User: The target is the signal recognition particle from Pseudomonadota, possibly just one domain of it.

Target sequence: MKLRYFGCCVLTLVVTEARAAASYEVVSNVGSVLAAEEFCGLNYDQPAIAAYIEKNVPADDMTFASSLNMQVIGVKAFQKEMSASQKTAHCTQIARVAKSYGFTK

Starting antibody Fv, numbered sequentially along each chain: VH: QVQLVQSGPEVKKPGASVKVSCKASGYTFSSLIISWVRQAPGQGLEWLGWIIPESGQANYAQKFQGRVTMTTDTSTSTASMELRSLRSDDTAVYYCARKRLIKAEKNEPSYIYILDPWGQGTLVTVSS VL: DIQMTQSPVSLSASVGDRVTITCRASQSINKAVNWYQQKPGRAPKLLIYYASDLHTGGPSRFSGRGSETEFSLTISSLQPEDFATYYCQQDNHLPVTFGQGTKLEIK

Structure prediction before any mutation:
């Protein structure tokens, strides 16, 4: 009986839906850059990647790792279909974005 | 022409298992991800999971965890979904679909996963 | 889980009408919404991706808009072939979720 006047509302808050998620752009862009490390012959600074994620991904986003993994898989599949010219264009842009994120010097 | 062709309809008793297959043609099987979605009669769409043929890694919806197994056979370009311990509320049309990444074109530097194409669907009926 | 709530559940309309179907996400998903059309006895077919991008070969009378939690699909002038069920979908978070569907029927 006491549970009904407000304890249920508190329990509802505790059994929360996900309250925050990384921006779709963060997942998409980071995933694309990470997928291209080997493909484009780049070598990323692992601490810099961690720092970027810590800054841009909510700490309580329990789905980020799986969303990122799926993005990486999809971009790698996309890369397998590229022509040589498409690869050159792609890797040129990836290198610029990776540098802007601080993943490379 | 990308196509997904599914196995024929199944009638099962409660407690049995069913295996639905999905054969891909018109593209490289190792570069696709196969998602499985079902639709009970007169109801909406419900996601079951997906499988990545290259690694064999699968991801299942929690509702089906422990009852579903997804597999692939690269030599035949076939994905399969097995649902065990069938109940009457498992009666549905089961779809396979290619989960693929597409570039968003309206000034967005982003990619999104879509389901395209879909198989024709496989009716599974579970009745005593 | 992200709930996708469609409105209305069903809708009767005439050929030539303008129709808008809405989809609300239980939390922000940016623009990560797809729309599917399903005709009776057929598999769903991708119509709109990323909230507003029309899939190749889709009729220009279909448009999508929205961001964060509120999304809509508009058909500017209904054609006989547009009577179908429409589903919104998110894949920003696992599990993948669909709206419950909006059935569009001829009046």
């Amino acid at each position: 009986m006491k549970l009904r006047y407000f304890g249920c509302c508190v329990l509802t808050l505790v059994v929360t839906e996900a309250r925050a998620a990384a921006s779709y752009e963060v997942v998409s862009n980071v995933g694309s850059v990470l997928a291209a490390e080997e493909f484009c012959g780049l070598n990323y600074d692992q601490p810099a990647i961690a720092a970027y994620i810590e800054k841009n991904v909510p700490a309580d986003d329990m789905t980020f790792a799986s969303s990122l993994n799926m993005q990486v898989i999809g971009v790698k599949a996309f890369q397998k279909e590229m022509s040589a010219s498409q690869k050159t264009a792609h890797c040129t842009q990836i290198a610029r974005v990776a540098k802007s994120y601080g993943f490379t010097k | 022409q990308v196509q997904l062709v599914q196995s024929g309809p199944e009638v099962k008793k409660p407690g049995a298992s069913v295996k639905v297959s999905c054969k891909a043609s018109g593209y490289t099987f190792s570069s696709l991800i196969i998602s499985w979605v079902r639709q009970a009669p007169g109801q909406g769409l419900e996601w079951l999971g997906w499988i990545i043929p290259e690694s064999g890694q699968a991801n299942y919806a929690q509702k089906f965890q422990g009852r579903v197994t997804m597999t692939t056979d690269t030599s035949t370009s076939t994905a399969s979904m097995e649902l065990r311990s069938l109940r009457s509320d498992d009666t549905a049309v089961y779809y396979c679909a290619r989960k693929r990444l597409i570039k968003a074109e309206k000034n967005e530097p982003s990619y999104i996963y879509i389901l395209d194409p879909w198989g024709q669907g496989t009716l599974v009926t579970v009745s005593s | 889980d992200i709930q996708m709530t469609q409105s209305p559940v069903s809708l009767s309309a005439s050929v030539g009408d303008r129709v808008t179907i809405t989809c609300r996400a239980s939390q922000s998903i940016n623009k990560a919404v797809n729309w599917y059309q399903q005709k009776p006895g057929r598999a769903p077919k991708l119509l709109i991706y990323y909230a507003s991008d029309l899939h190749t070969g889709g009729p220009s009378r279909f448009s999508g808009r929205g961001s964060e939690t509120e999304f809509s699909l508009t058909i500017s002038s209904l054609q006989p072939e547009d009577f179908a069920t429409y589903y919104c979908q998110q894949d920003n978070h696992l599990p993948v979720t669909f709206g419950q569907g909006t059935k569009l029927e001829i009046k």

Expert: All structures and effects described here are computed predictions, and none has been confirmed by experiment.

User: The first trial changes VH Leu101 to Met and VH Tyr111 to Phe, both in CDR-H3. What happens?

Expert: The pair scores far above the start and becomes the parent sequence. Met101 keeps leucine's contacts with target Gly74 and Val75 and also reaches Gln71. Phe111 still lies against target Phe78 and adds Val75, keeping a backbone hydrogen bond to Tyr24 but losing one to Ser28. VH Lys103 also meets Phe78. Closer nonpolar packing may explain the gain, though neither substitution can be credited alone.

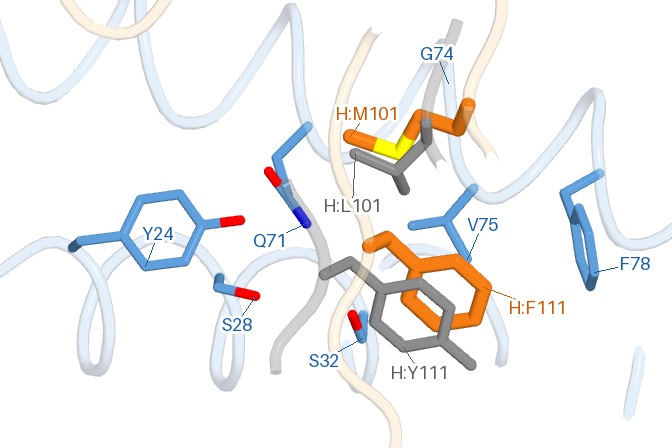
VH Leu101 to Met and Tyr111 to Phe near target Gln71, Val75 and Phe78, with old side chains gray, new ones orange and target residues blue. Here and below, any dashes link polar atoms that lie close in one sampled model; the discussion ignores those that don't recur across predictions.

User: What about VH Ile52 to Met, in CDR-H2?

Expert: Predicted affinity is about the same, so the parent sequence stays. Isoleucine rests against target Met70, whereas methionine rests against Ile73, apparently an even trade of hydrophobic partners.

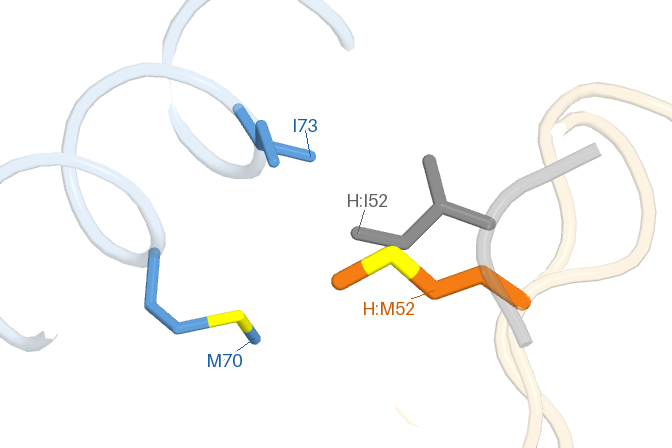
VH Ile52 to Met, with target Met70 and Ile73.

User: And VH Arg98 to Lys, in CDR-H3?

Expert: The calculation has no real preference, and Arg98 is kept. Arginine forms a salt bridge with target Glu81, which the shorter lysine only grazes. That bridge seems to contribute little, at least while the positive charge remains.

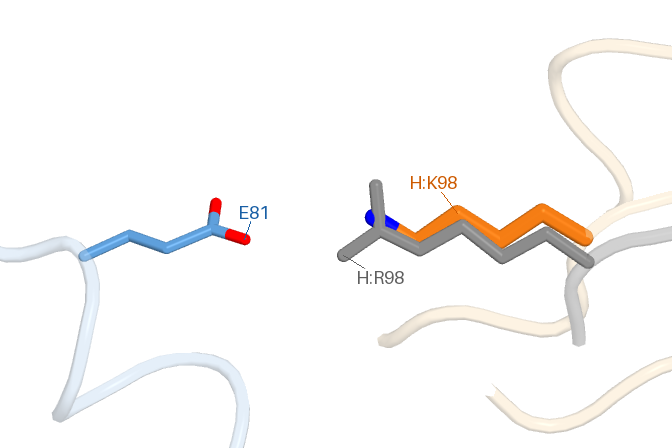
VH Arg98 to Lys, with target Glu81.

User: How does VH Ile52 to Leu do?

Expert: It scores level with the parent sequence and is not adopted. Like methionine, leucine moves from target Met70 to Ile73, suggesting that this position accepts several hydrophobic shapes.

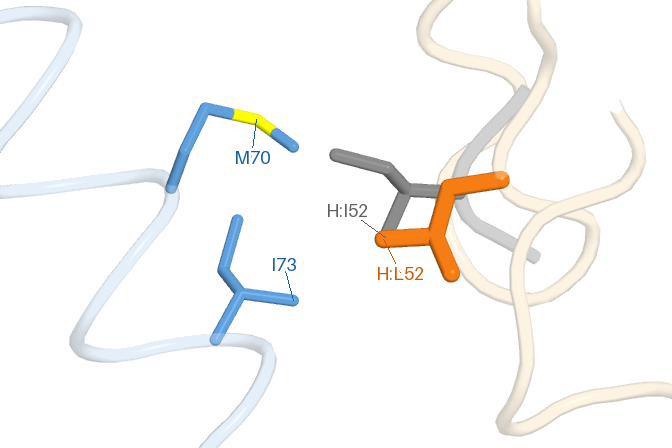
VH Ile52 to Leu beside target Met70 and Ile73.

User: What does VH Phe111 to Asp do?

Expert: This variant is expected to be a much weaker binder and is dropped. Aspartate hydrogen bonds to target Ser28 and Gln71, but the ring's packing on Val75 and Phe78 is gone. The antibody shifts, picking up contacts around target Ser66 to Met70 while VH Tyr113 loses Gly74 and VL Asn30 loses its packing on Tyr24. A small charged group probably cannot replace a ring in this largely nonpolar site.

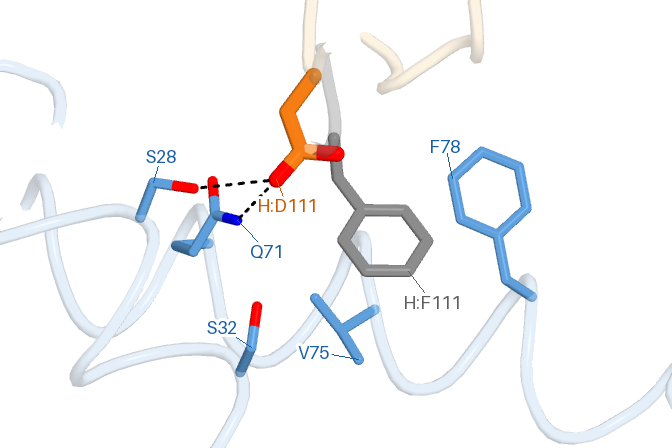
VH Phe111 to Asp among target Ser28, Gln71, Val75 and Phe78.

User: Next is VH Glu54 to Met, in CDR-H2.

Expert: The calculation strongly disfavors it, so Glu54 stays. The variant cannot be placed on the target with any confidence. Glu54 forms a salt bridge with target Lys80 in the starting design but has no stable partner in the parent sequence, so the contacts do not explain this result.

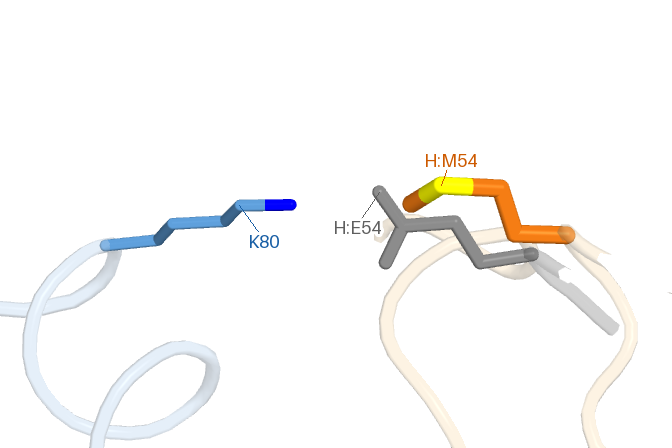
VH Glu54 to Met near target Lys80, with the variant laid onto the parent sequence's pose.

User: Suppose VH Ile33 to Asn, in CDR-H1, is combined with VH Arg98 to Lys?

Expert: The pair is less likely to bind, by the model, and is set aside. Ile33 brushes target Met70 and Ile73, while asparagine makes no lasting contact. Lys98 again gives up the Glu81 bridge. New contacts elsewhere, including VH Glu54 with target Lys80, do not compensate. Since Lys98 alone is neutral, the likelier cause is a polar side chain at 33 facing hydrophobic neighbors.

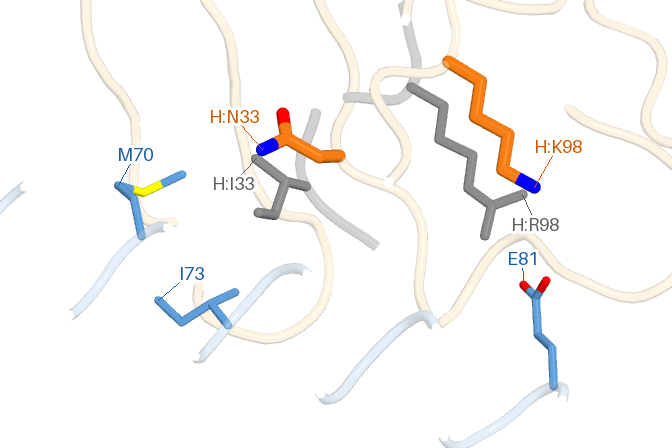
VH Ile33 to Asn and Arg98 to Lys, with target Met70, Ile73 and Glu81.

User: And VH Ile33 to Gln together with VH Glu108 to Asn, in CDR-H3?

Expert: Predicted affinity is lower, and neither is kept. Gln33 retains only a light touch on target Ile73, and position 108 swaps a marginal contact with Gln93 for one with Asn29. VH Pro109 and Ser110 gain contacts, to no net benefit. This fits a preference for a hydrophobic residue at 33, although the two effects cannot be separated.

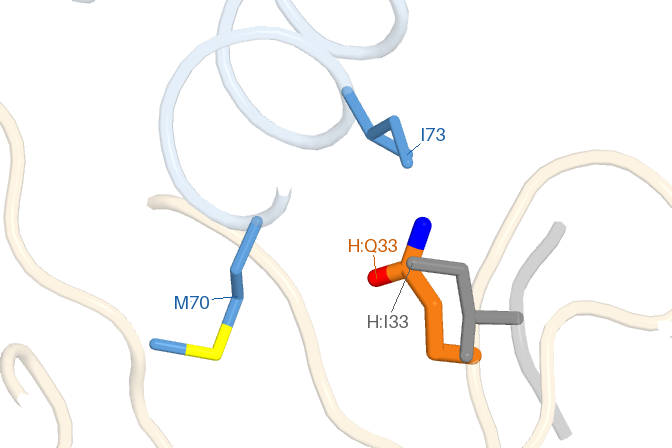
VH Ile33 to Gln, with target Met70 and Ile73.

User: What comes of VL Asn92 to Phe, in CDR-L3?

Expert: It scores above the parent sequence and takes its place. Asparagine lies against target Tyr24 only, while phenylalanine also covers Ser23 and Val27. The ring probably buries more nonpolar surface where this target helix begins.

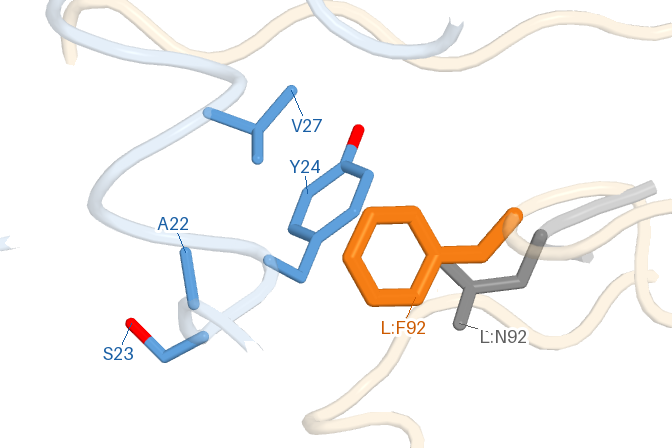
VL Asn92 to Phe beside target Ser23, Tyr24 and Val27.

User: How about VH Pro109 to Tyr, in CDR-H3?

Expert: Binding is expected to be about as strong, so proline remains. It sits against target Asn29 and Ser32. Tyrosine packs against Asn29, Gln93 and Val97 and makes a backbone hydrogen bond to Ser32, and VH Glu108 reaches Ala89 and His90. However, VH Tyr27 loses target Glu81, so the gains and losses may cancel.

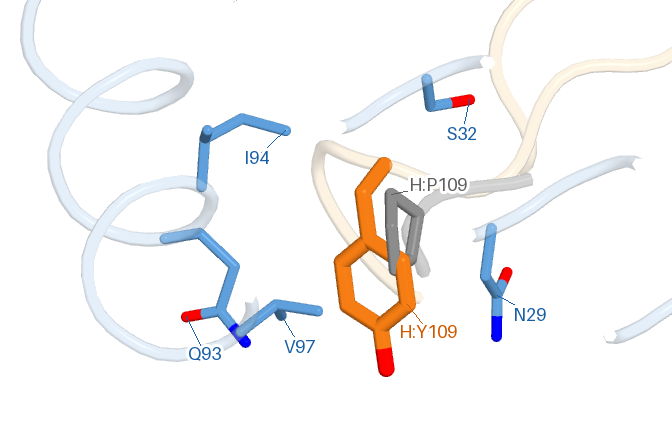
VH Pro109 to Tyr, with target Asn29, Ser32, Gln93 and Val97.

User: What if VH Glu108 goes to Gly?

Expert: The calculation favors it, making this the new parent sequence. Both residues only skim target Gln93, and the differences lie elsewhere. VH Lys103 leaves target Phe78 to hydrogen bond with Gln93, Pro109 meets Val97, and Ser110 bonds to Asn29, while VH Tyr27 lets go of Glu81. Glycine may let the loop settle better. It also removes a negative charge that lies near target Glu25 in the starting design.

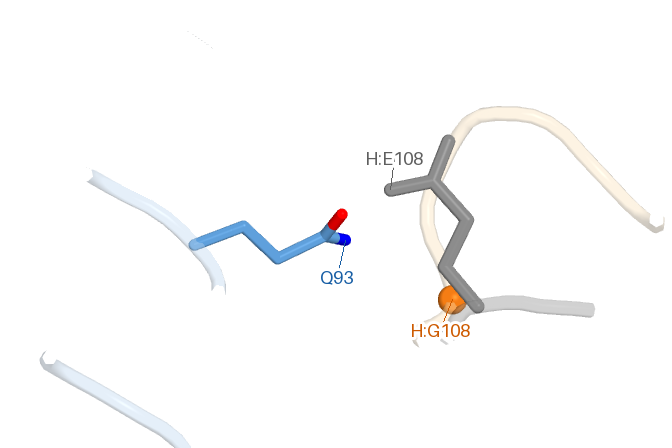
VH Glu108 to Gly, with target Gln93.

User: Now take VH Gly108 to Glu with VL Phe92 to Gly.

Expert: This is far less likely to bind, by the model, and both are discarded. Glu108 finds no stable partner, VH Lys103 loses target Gln93, and Pro109 loses Ser32 and Val97. Gly92 hardly reaches Tyr24, leaving Ser23 and Val27 uncovered. Each substitution removes a residue that helped on its own, so both probably contribute.

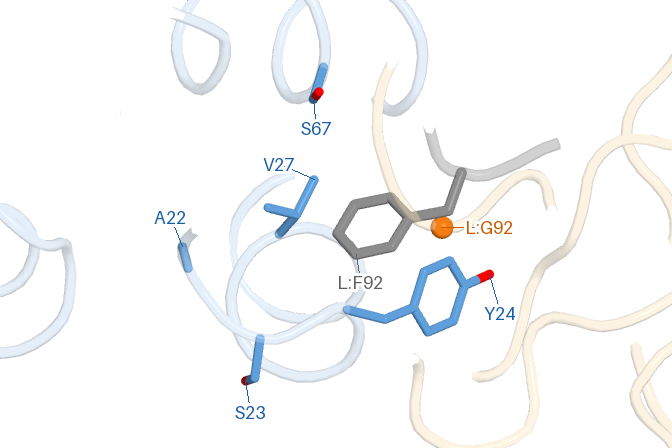
VL Phe92 to Gly near target Ser23, Tyr24 and Val27.

User: What about VH Lys103 to Gln and VH Ser110 to Leu, both in CDR-H3?

Expert: Predicted affinity is higher, and both enter the parent sequence. Gln103 gives up lysine's hydrogen bond to target Gln93. Leu110 trades serine's bond to Asn29 for packing against Tyr24 and Glu25. VH Ile112 also closes on Tyr24, and VL Asn30 gains Ser23 while losing a bond to the Glu25 backbone. Enclosing Tyr24 plausibly outweighs the lost hydrogen bonds, but neither substitution is tested alone.

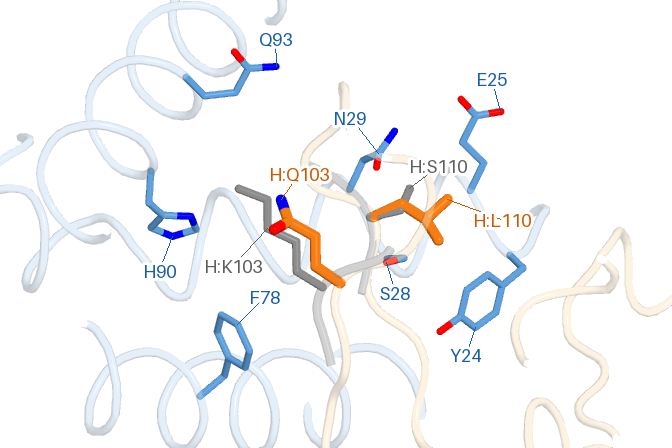
VH Lys103 to Gln and Ser110 to Leu, with target Tyr24, Glu25, Asn29 and Gln93.

User: And VH Ile112 to Thr, in the same loop?

Expert: It scores far below the parent sequence, which keeps isoleucine. Threonine hydrogen bonds to target Tyr24 instead of packing against it, and VL Asn30 loses Ser23 and its bond to the Tyr24 backbone. The target's ring seems to need hydrophobic cover here more than a polar partner.

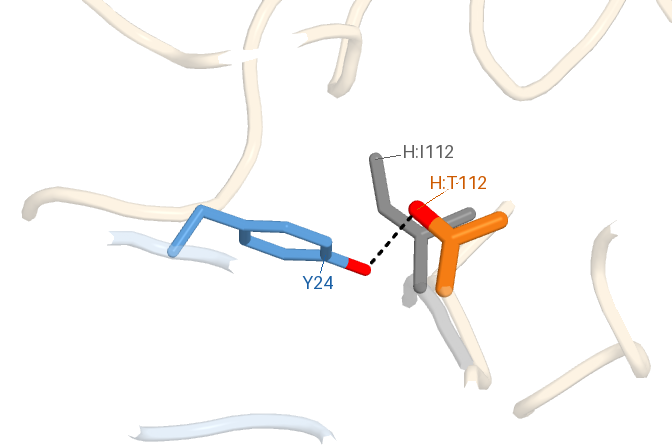
VH Ile112 to Thr beside target Tyr24.

User: How does VH Phe111 to Val fare with VL His93 to Tyr, in CDR-L3?

Expert: The combination is strongly disfavored by the calculation and goes no further. Val111 holds the backbone hydrogen bonds to target Tyr24 and Ser28 but loses the ring's contacts with Ser32, Val75, Phe78 and His90. VH Met101 moves from target Gln71 and Gly74 to Phe78, and VH Ile112 leaves Tyr24. VL position 93 stays peripheral, brushing target Ser67 instead of Ala21 and Thr63. The missing ring is the likelier cause, though it is not isolated.

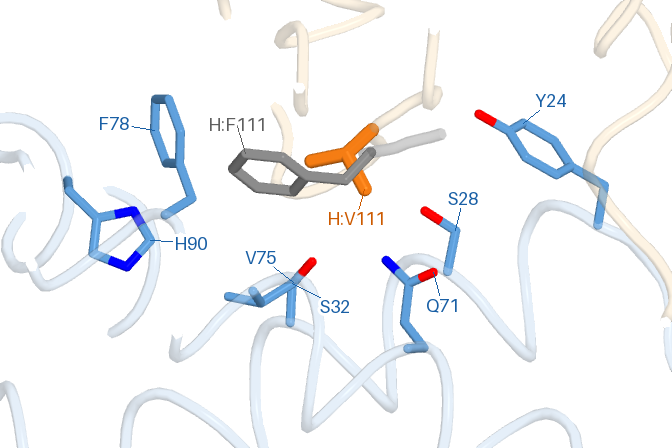
VH Phe111 to Val among target Ser32, Val75, Phe78 and His90.

User: What happens with VH Ser31 to Tyr, in CDR-H1?

Expert: It is about as likely to bind, by the model, and serine stays. Serine just reaches target Ala77, whereas tyrosine leans on Lys80, and VH Tyr27 meets Glu81. Extra contact at this edge apparently adds little.

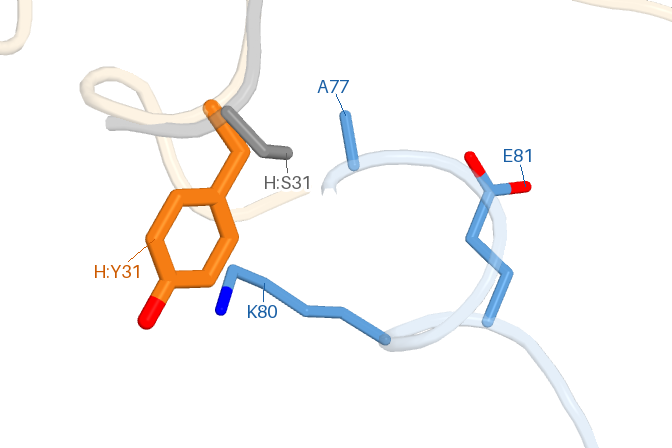
VH Ser31 to Tyr, with target Ala77, Lys80 and Glu81.

User: And VH Ser31 to Gln with VH Phe111 to Ala?

Expert: A much weaker binder is expected, so the parent sequence stands. Gln31 only grazes target Ala77 and Lys80. Ala111 keeps both backbone hydrogen bonds but none of the ring's packing, and VH Leu110 gains a backbone bond to target Asn29. As position 31 tolerates tyrosine, the emptied site at 111 is probably responsible, consistent with the aspartate and valine variants.

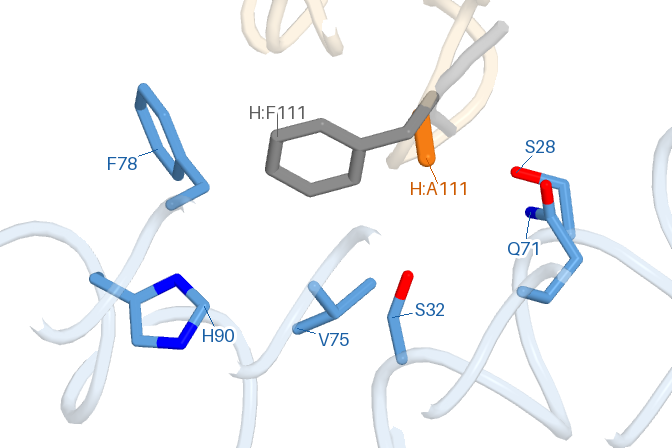
VH Phe111 to Ala, with target Ser32, Val75, Phe78 and His90.

User: Which design is best overall?

Expert: The parent sequence reached in the thirteenth trial scores far above the start and has a confidently predicted interface. It carries VH Met101, Gln103, Gly108, Leu110 and Phe111, plus VL Phe92.

Final sequence: VH: QVQLVQSGPEVKKPGASVKVSCKASGYTFSSLIISWVRQAPGQGLEWLGWIIPESGQANYAQKFQGRVTMTTDTSTSTASMELRSLRSDDTAVYYCARKRMIQAEKNGPLFIYILDPWGQGTLVTVSS VL: DIQMTQSPVSLSASVGDRVTITCRASQSINKAVNWYQQKPGRAPKLLIYYASDLHTGGPSRFSGRGSETEFSLTISSLQPEDFATYYCQQDFHLPVTFGQGTKLEIK

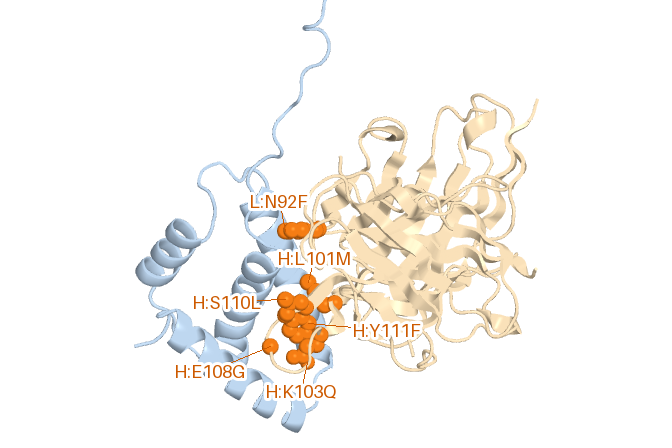
The final complex, with the target pale blue, the binder pale orange and side chains that differ from the start as orange spheres.

User: So what does this target want from a binder?

Expert: The predictions favor hydrophobic packing on its helices, chiefly in two places. One is the site lined by target Ser32, Val75, Phe78 and His90, which suits an aromatic ring at VH 111, with Met101 nearby on Gln71, Gly74 and Val75. The other is target Tyr24, best surrounded by nonpolar side chains: VH Leu110 and Ile112 and VL Phe92, alongside VL Asn30, Ala32 and Tyr50. VH Trp50 and Tyr113 cover target Met70 in the final design, though neither is varied.

Glycine is preferred to glutamate at VH 108. VH 52 accepts isoleucine, leucine or methionine, and the single substitutions at VH 31, 98 and 109 change little.

The predictions argue against a small or charged residue at VH 111, threonine at VH 112 and, less certainly, polar residues at VH 33 or glycine at VL 92. They also disfavor methionine at VH 54, for unclear reasons. At VH 111 and 112, new hydrogen bonds do not make up for lost packing.